The starting design is a 77-residue helical minibinder against an iron-sulfur cluster repair di-iron protein from Cytophagales. Its first two helices and the loop between them lie against a largely helical patch of the target. The effects described here, structures and outcomes alike, come from a prediction model and may differ from real binding.

Target sequence: MEMAFDFETPALTVGEIVAAHIRTAEVFKRLNIDFCCNGKRTLFEACVRANVPLKTVVETLHKLPTEERRSSEKFDEWELGFLADYVLAVHHGYLYDNLPFIEELVVKVAAKHGDRYPALLLVQQAYVVLKADLLAHLQKEEIALFPIIKELAAAKRKPATLLTGRPLSIKAPVACMEHEHQDAGSLLFQIRELTNDYTPPADACNSHRLMLAKLAELEADLMQHIHLENNILFPKAIALEK

Starting binder: MSRRRRERKRKRLKRFLIRLLKDFDYDVEDYQIVQALKFFGIDKEDIKEVLNELEEDPEVQYPKAKEIIKKLLEELE

Predicted starting complex, target first:
Amino acid sequence: MEMAFDFETPALTVGEIVAAHIRTAEVFKRLNIDFCCNGKRTLFEACVRANVPLKTVVETLHKLPTEERRSSEKFDEWELGFLADYVLAVHHGYLYDNLPFIEELVVKVAAKHGDRYPALLLVQQAYVVLKADLLAHLQKEEIALFPIIKELAAAKRKPATLLTGRPLSIKAPVACMEHEHQDAGSLLFQIRELTNDYTPPADACNSHRLMLAKLAELEADLMQHIHLENNILFPKAIALEK
Amino acid sequence: MSRRRRERKRKRLKRFLIRLLKDFDYDVEDYQIVQALKFFGIDKEDIKEVLNELEEDPEVQYPKAKEIIKKLLEELE
Repeated sequence: MEMAFDFETPALTVGEIVAAHIRTAEVFKRLNIDFCCNGKRTLFEACVRANVPLKTVVETLHKLPTEERRSSEKFDEWELGFLADYVLAVHHGYLYDNLPFIEELVVKVAAKHGDRYPALLLVQQAYVVLKADLLAHLQKEEIALFPIIKELAAAKRKPATLLTGRPLSIKAPVACMEHEHQDAGSLLFQIRELTNDYTPPADACNSHRLMLAKLAELEADLMQHIHLENNILFPKAIALEK
Repeated sequence: MSRRRRERKRKRLKRFLIRLLKDFDYDVEDYQIVQALKFFGIDKEDIKEVLNELEEDPEVQYPKAKEIIKKLLEELE
């Protein structure tokens, strides 16, 4: 098998699988296996929690076309500082561009249609919290954590470069960010459930349909975003400290 | 895409490319740059416009940066 892993290896995690073979993320998503916030779960633990047999999942992963697996994005091979700048530009940028716009849609649609569709009021409540938490989260990463990660990457490229006085370890800040990812993931799951997997009612107006499409887009971006941070960026930064 | 969202994305792309090209101290292969451009979520013509702007940008006016910009423009053809 051209994949990097024997999928029945006991210590193999779902985050490692997706980091090596991005196309596996679609399989895990369909099976309700959380590969981004809980990427540290072994494949076995994830299968138990999702109530699917490990053997069935392994067979499904082996059915992925070999060519597509080889041509998957190789973010795990990217230079660490470059990956950090990519996450800032693409994923943090997406959130800054879209979180206020999506809030406008959610507020408008809940106000207009909340009597007919009471779940929209709960979507609004969850979304307002999600937006506030994410904006604060991004600031912590951008001001404190990512600069240190980029300094670690720069020291690796130029070993004679001295690191200035900073915390002894990034492990505690990383764990804090991972907890905030869990909180965001829980709110995303709540919104997905409240919207029936972003399914518009048959007679939904255009604003309602757009809101659901943008919420689905937000979930997809956040899953990739958290995956890159939790399963690639943060583990590699911690490894560079050693 | 609204004009304001398109402009924000173009500004973010430009900053990303300037940081990439400013020092060349990144150990980054060409395919990694191409992959990042594909996933940036901006259409091909906007990417070309940003690259053409960078050819004239004082922050990236050394030969290696110009060589990479030209390679990227050719790959987008």

At the center, the binder's Phe16, Leu20, Val28 and Ala36 gather around the target's Phe82. At the edges, its Arg12 and Arg19 form salt bridges with the target's Asp97 and Asp85, while its Asp25 pairs with the target's Arg157 and Lys158. Each trial places a mutation in the best design so far and is compared with that design.

The first trial is Q35K, in binder helix 2, where the glutamine only grazes the target's Glu73 and Trp78. The variant ranks worse. It has no reliable pose, so the cost of the lysine is hard to explain.

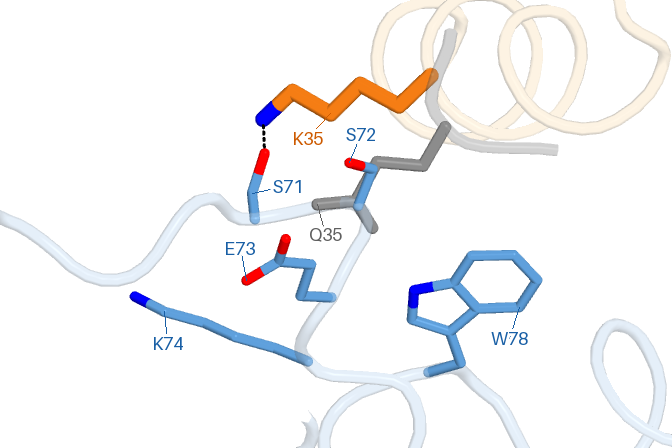
Q35K near the target's Glu73, Lys74 and Trp78, with the old side chain in gray, the new one in orange and target residues in blue. In every panel, a dashed line is a polar contact in that particular model; a bond that most other predictions lack is treated as absent in the text.

E75I replaces a glutamate in binder helix 4 that makes no lasting contact with the target. It ranks far better and is carried forward. The isoleucine makes no steady contact either, but the binder's Lys11 and Arg15 take over from Arg12 in pairing with the target's Asp97, and its Arg5 no longer sits near the like-charged target Lys214. The effect seems indirect, perhaps through the binder's own packing.

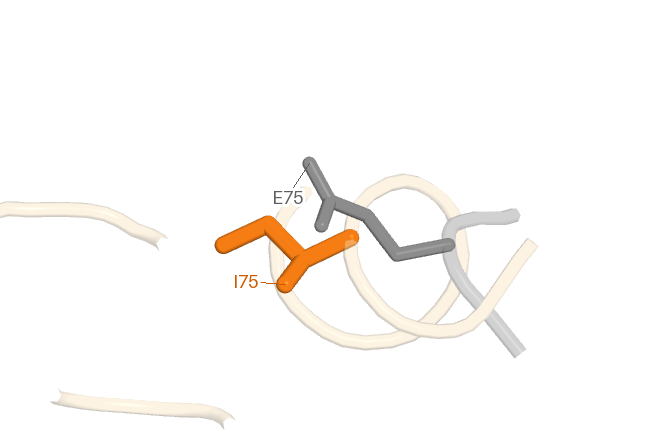
E75I, with the old binder laid onto the new pose and no target residue close enough to draw.

R12W changes a helix 1 arginine that now rests against the target's Val90. It underperforms badly in silico, with no dependable pose. A rigid indole may be too bulky for a spot occupied by a flexible, charged chain.

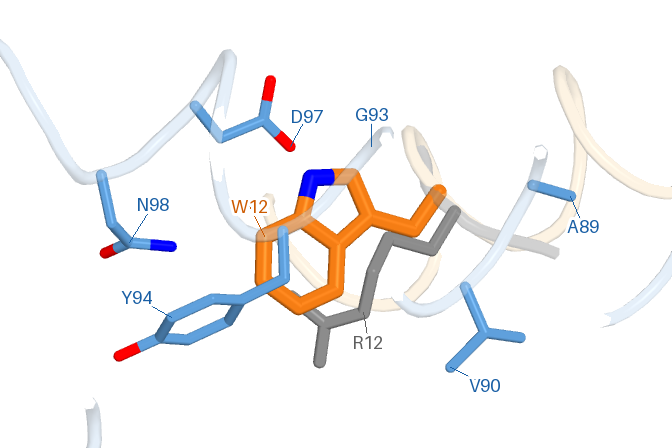
R12W laid onto the earlier design's pose, near the target's Val90, Gly93, Tyr94 and Asp97.

L20K puts a charge in helix 1 where leucine packs against the target's Phe82. Predicted binding is sharply reduced, and the model cannot place the binder with confidence. Burying a lysine in this hydrophobic cluster is probably costly.

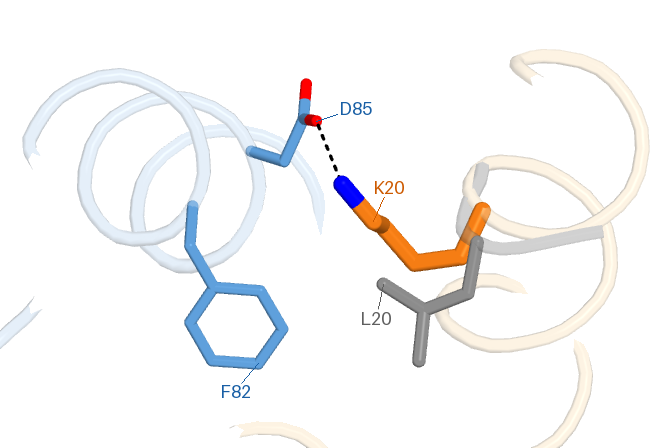
L20K beside the target's Phe82 and Asp85.

In R15Y, the outgoing helix 1 arginine lies over the target's Ala89 and Gly93, hydrogen bonds to the Gly93 backbone and pairs with Asp97. The mutation is expected to reduce affinity greatly. Tyrosine keeps no steady contact, and the binder's Lys11 also loses Asp97. This acidic edge seems to need arginine's reach and charge.

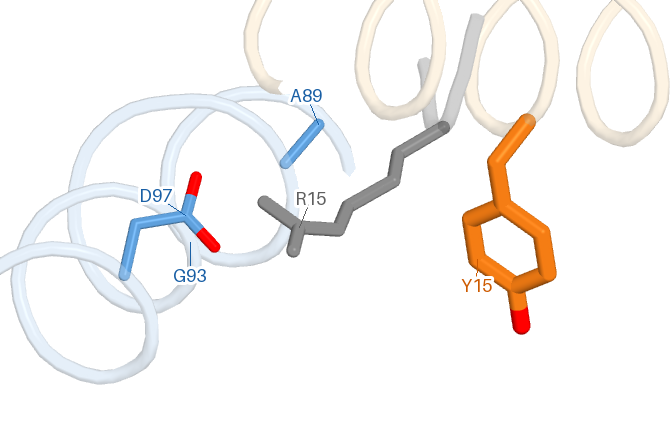
R15Y with the target's Ala89, Gly93 and Asp97.

A36I enlarges a helix 2 alanine nestled against the target's Trp78 and Phe82. The result ranks far worse and yields no trustworthy pose. The two rings likely leave too little room for a branched side chain.

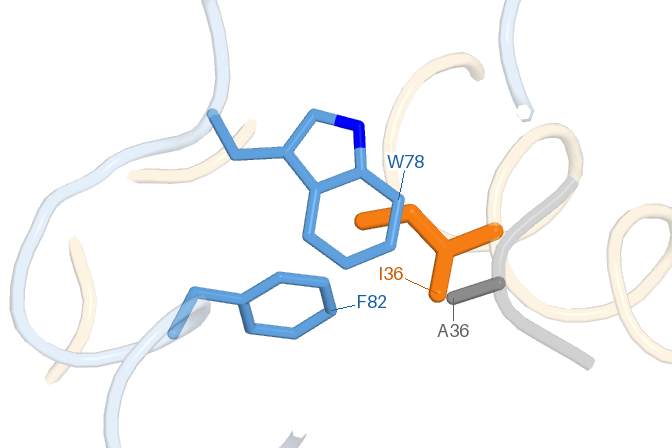
A36I facing the target's Trp78 and Phe82.

D27G removes a loop aspartate that touches the target's Glu79 and Arg157. Predicted binding falls steeply. Glycine only brushes Glu79, and the target's Asp97 goes back to pairing with the binder's Arg12. Lost packing and a floppier loop could both contribute.

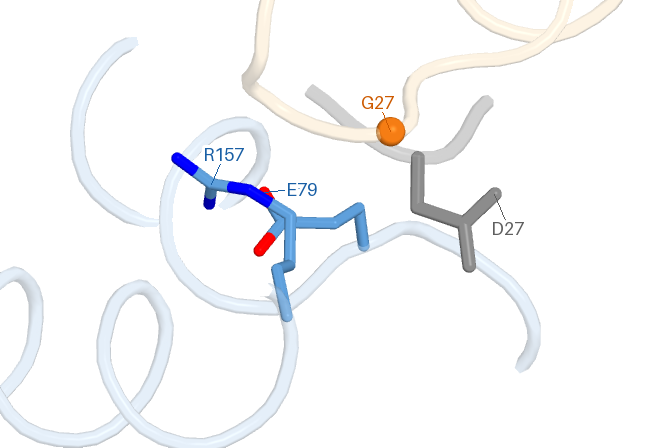
D27G near the target's Glu79 and Arg157.

A36V tries a smaller step up from the alanine facing the target's Trp78 and Phe82. It ranks far worse. Valine keeps both contacts and reaches the target's Tyr86, but the binder's Lys11 loses Asp97 and its Phe16 loses Asp85. Even modest extra bulk may nudge the helices out of place.

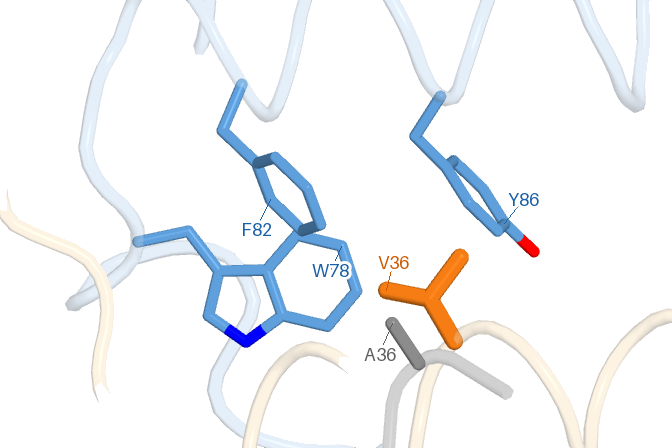
A36V among the target's Trp78, Phe82 and Tyr86.

R19H alters a helix 1 arginine that packs against the target's Asp85 and Leu88 and forms a salt bridge with Asp85, though it lies near the positive Lys150. The variant strongly underperforms in silico, and its pose is uncertain. Histidine is shorter and mostly neutral, so it probably cannot sustain the bridge.

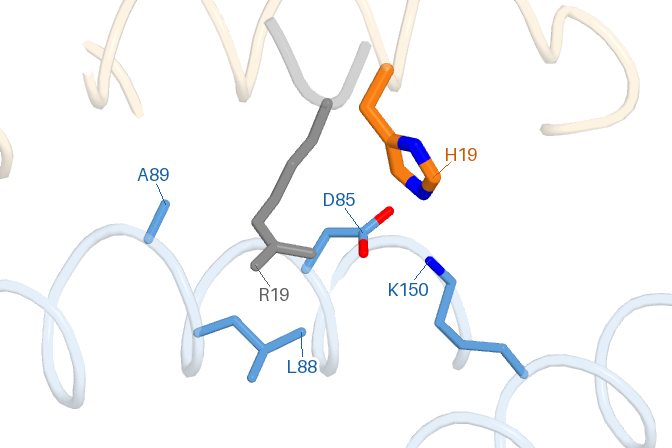
R19H with the target's Asp85, Leu88, Ala89 and Lys150.

A36S adds a hydroxyl to the alanine beside the target's Trp78 and Phe82. A large drop in affinity is predicted, and no convincing pose emerges. Since isoleucine and valine also fare poorly, the position appears to need a side chain both tiny and nonpolar.

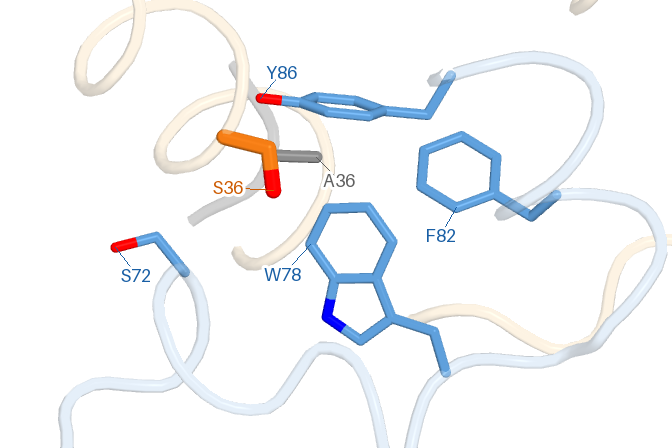
A36S near the target's Ser72, Trp78, Phe82 and Tyr86.

F39M swaps out a helix 2 phenylalanine that leans on the target's Ser72, Phe75 and Tyr86. Predicted binding is essentially unchanged, and the mutation is not kept. Methionine touches only Tyr86, which suggests that the aromatic ring is dispensable.

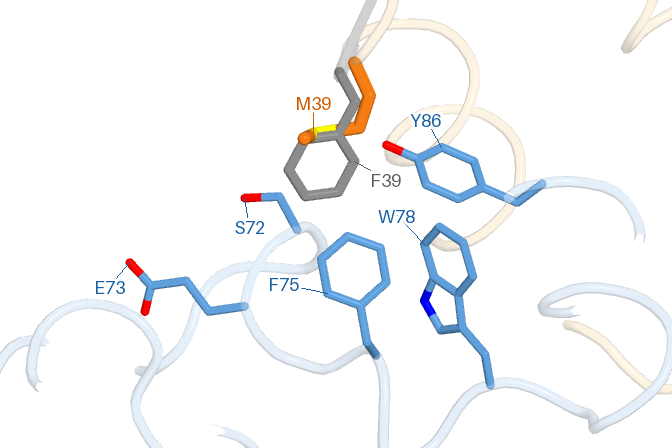
F39M with the target's Ser72, Phe75, Trp78 and Tyr86.

D25W replaces the loop aspartate that pairs with the target's Lys158 and makes a backbone hydrogen bond to Arg157. It ranks far worse. The pose shifts and tryptophan finds no steady partner, likely because a neutral ring cannot hold the loop against these basic residues.

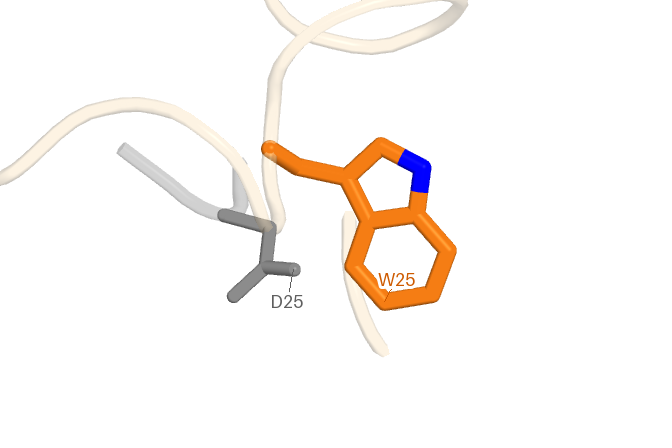
D25W, with the old binder laid onto the new pose and no target residue within drawing range.

F39L returns to the phenylalanine against the target's Ser72, Phe75 and Tyr86. It outperforms the best design so far in silico and is carried forward alongside E75I. Leucine packs against the target's Glu73, Phe75, Trp78 and Tyr86, and the binder's Gln35 gains a hydrogen bond to Trp78. Its compact, branched shape may fit this aromatic niche better than a flat ring or a slender methionine.

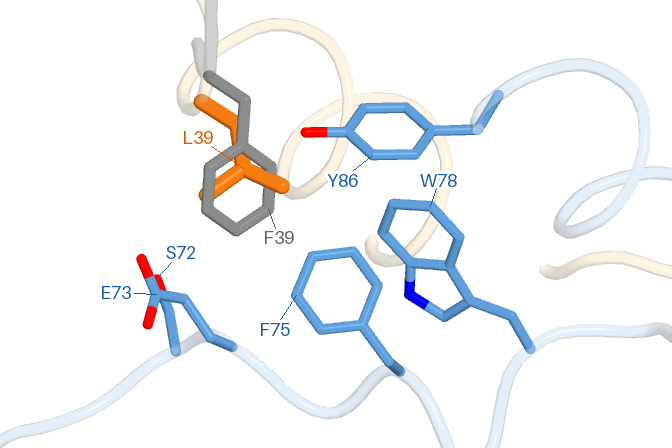
F39L with the target's Glu73, Phe75, Trp78 and Tyr86.

V28L lengthens a loop valine that sits on the target's Phe82. The mutation is expected to reduce affinity substantially. Leucine keeps Phe82 and adds the target's Glu79, but the binder's Tyr26 stops packing against Asp85 and its Gln35 loses the bond to Trp78. The extra length seems to unsettle neighboring contacts.

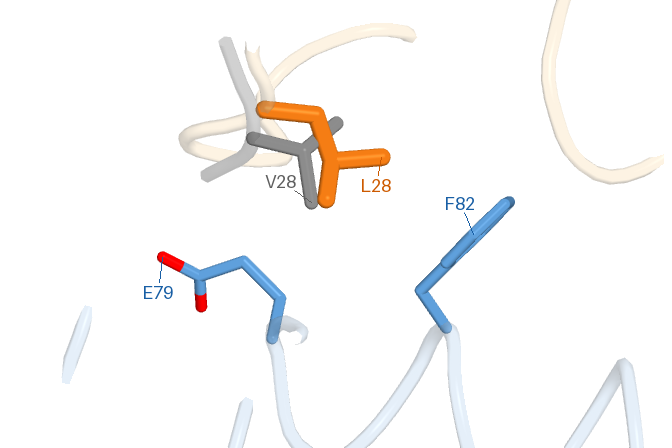
V28L beside the target's Glu79 and Phe82.

F40M changes the helix 2 phenylalanine spanning the target's Tyr86 and Val90. Predicted binding is much reduced. Methionine retains only Val90, and the binder's Arg19 loses its salt bridge with the target's Asp85. The ring may help seat both binder helices.

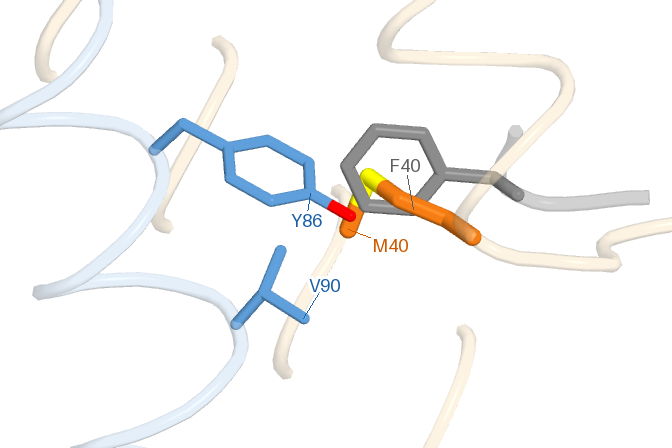
F40M against the target's Tyr86 and Val90.

F40L tests leucine in place of the same ring over the target's Tyr86 and Val90. It ranks worse, though by less than methionine does. Contact with Tyr86 again disappears, suggesting that hydrophobicity alone cannot replace phenylalanine's broad face.

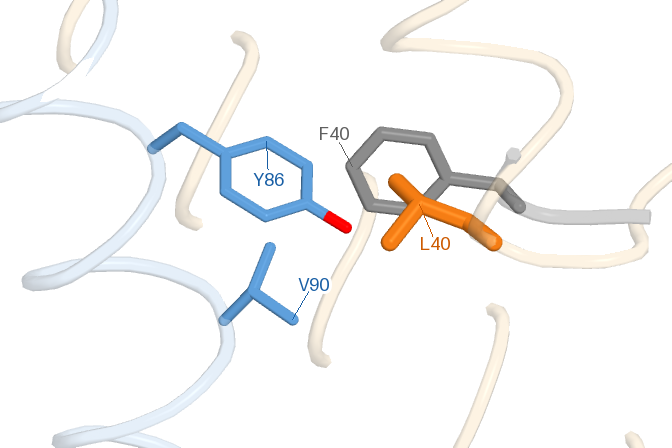
F40L against the target's Tyr86 and Val90.

D25L revisits the loop aspartate, which now pairs with both Arg157 and Lys158 of the target. The variant underperforms in silico. As with tryptophan, the pose shifts and the new residue makes no lasting contact, pointing to the negative charge as the loop's anchor.

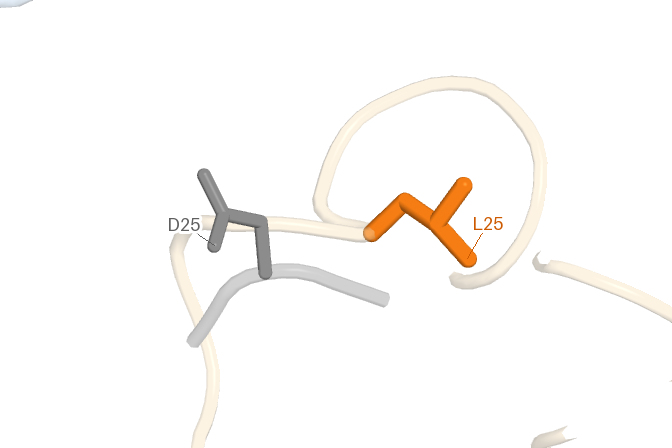
D25L, with the old binder laid onto the new pose and no target residue near enough to show.

The best design overall is F39L/E75I, which ranks far better than the start and has a confidently predicted interface.

Final binder: MSRRRRERKRKRLKRFLIRLLKDFDYDVEDYQIVQALKLFGIDKEDIKEVLNELEEDPEVQYPKAKEIIKKLLEILE

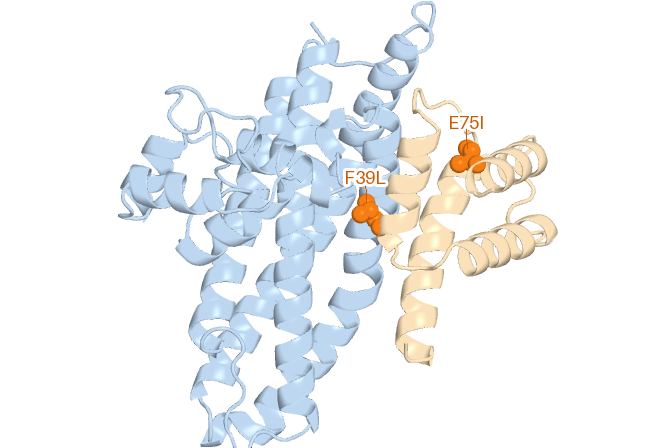
The whole final complex, with the target in pale blue, the binder in pale orange and the side chains that differ from the start as orange spheres.

For this target, the predictions favor a closely fitted hydrophobic center. The binder's Phe16, Leu20 and Val28 cover the target's Phe82, with tiny, nonpolar Ala36 tucked against Trp78 and Phe82. Binder position 39 does best with leucine among the residues tried, while position 40 prefers phenylalanine to span the target's Tyr86 and Val90.

Around that center, the predictions favor complementary charges: binder Lys11 and Arg15 for the target's Asp97, Arg19 for Asp85, and Asp25 for Arg157 and Lys158. They also favor keeping the binder's Arg12, Asp27 and Gln35, and placing isoleucine at position 75, away from the interface. The changes to avoid are a charge in the hydrophobic center, extra bulk at binder positions 28 or 36, a hydroxyl at 36, and neutral replacements for the salt-bridging residues, even when the new side chain offers more surface to pack.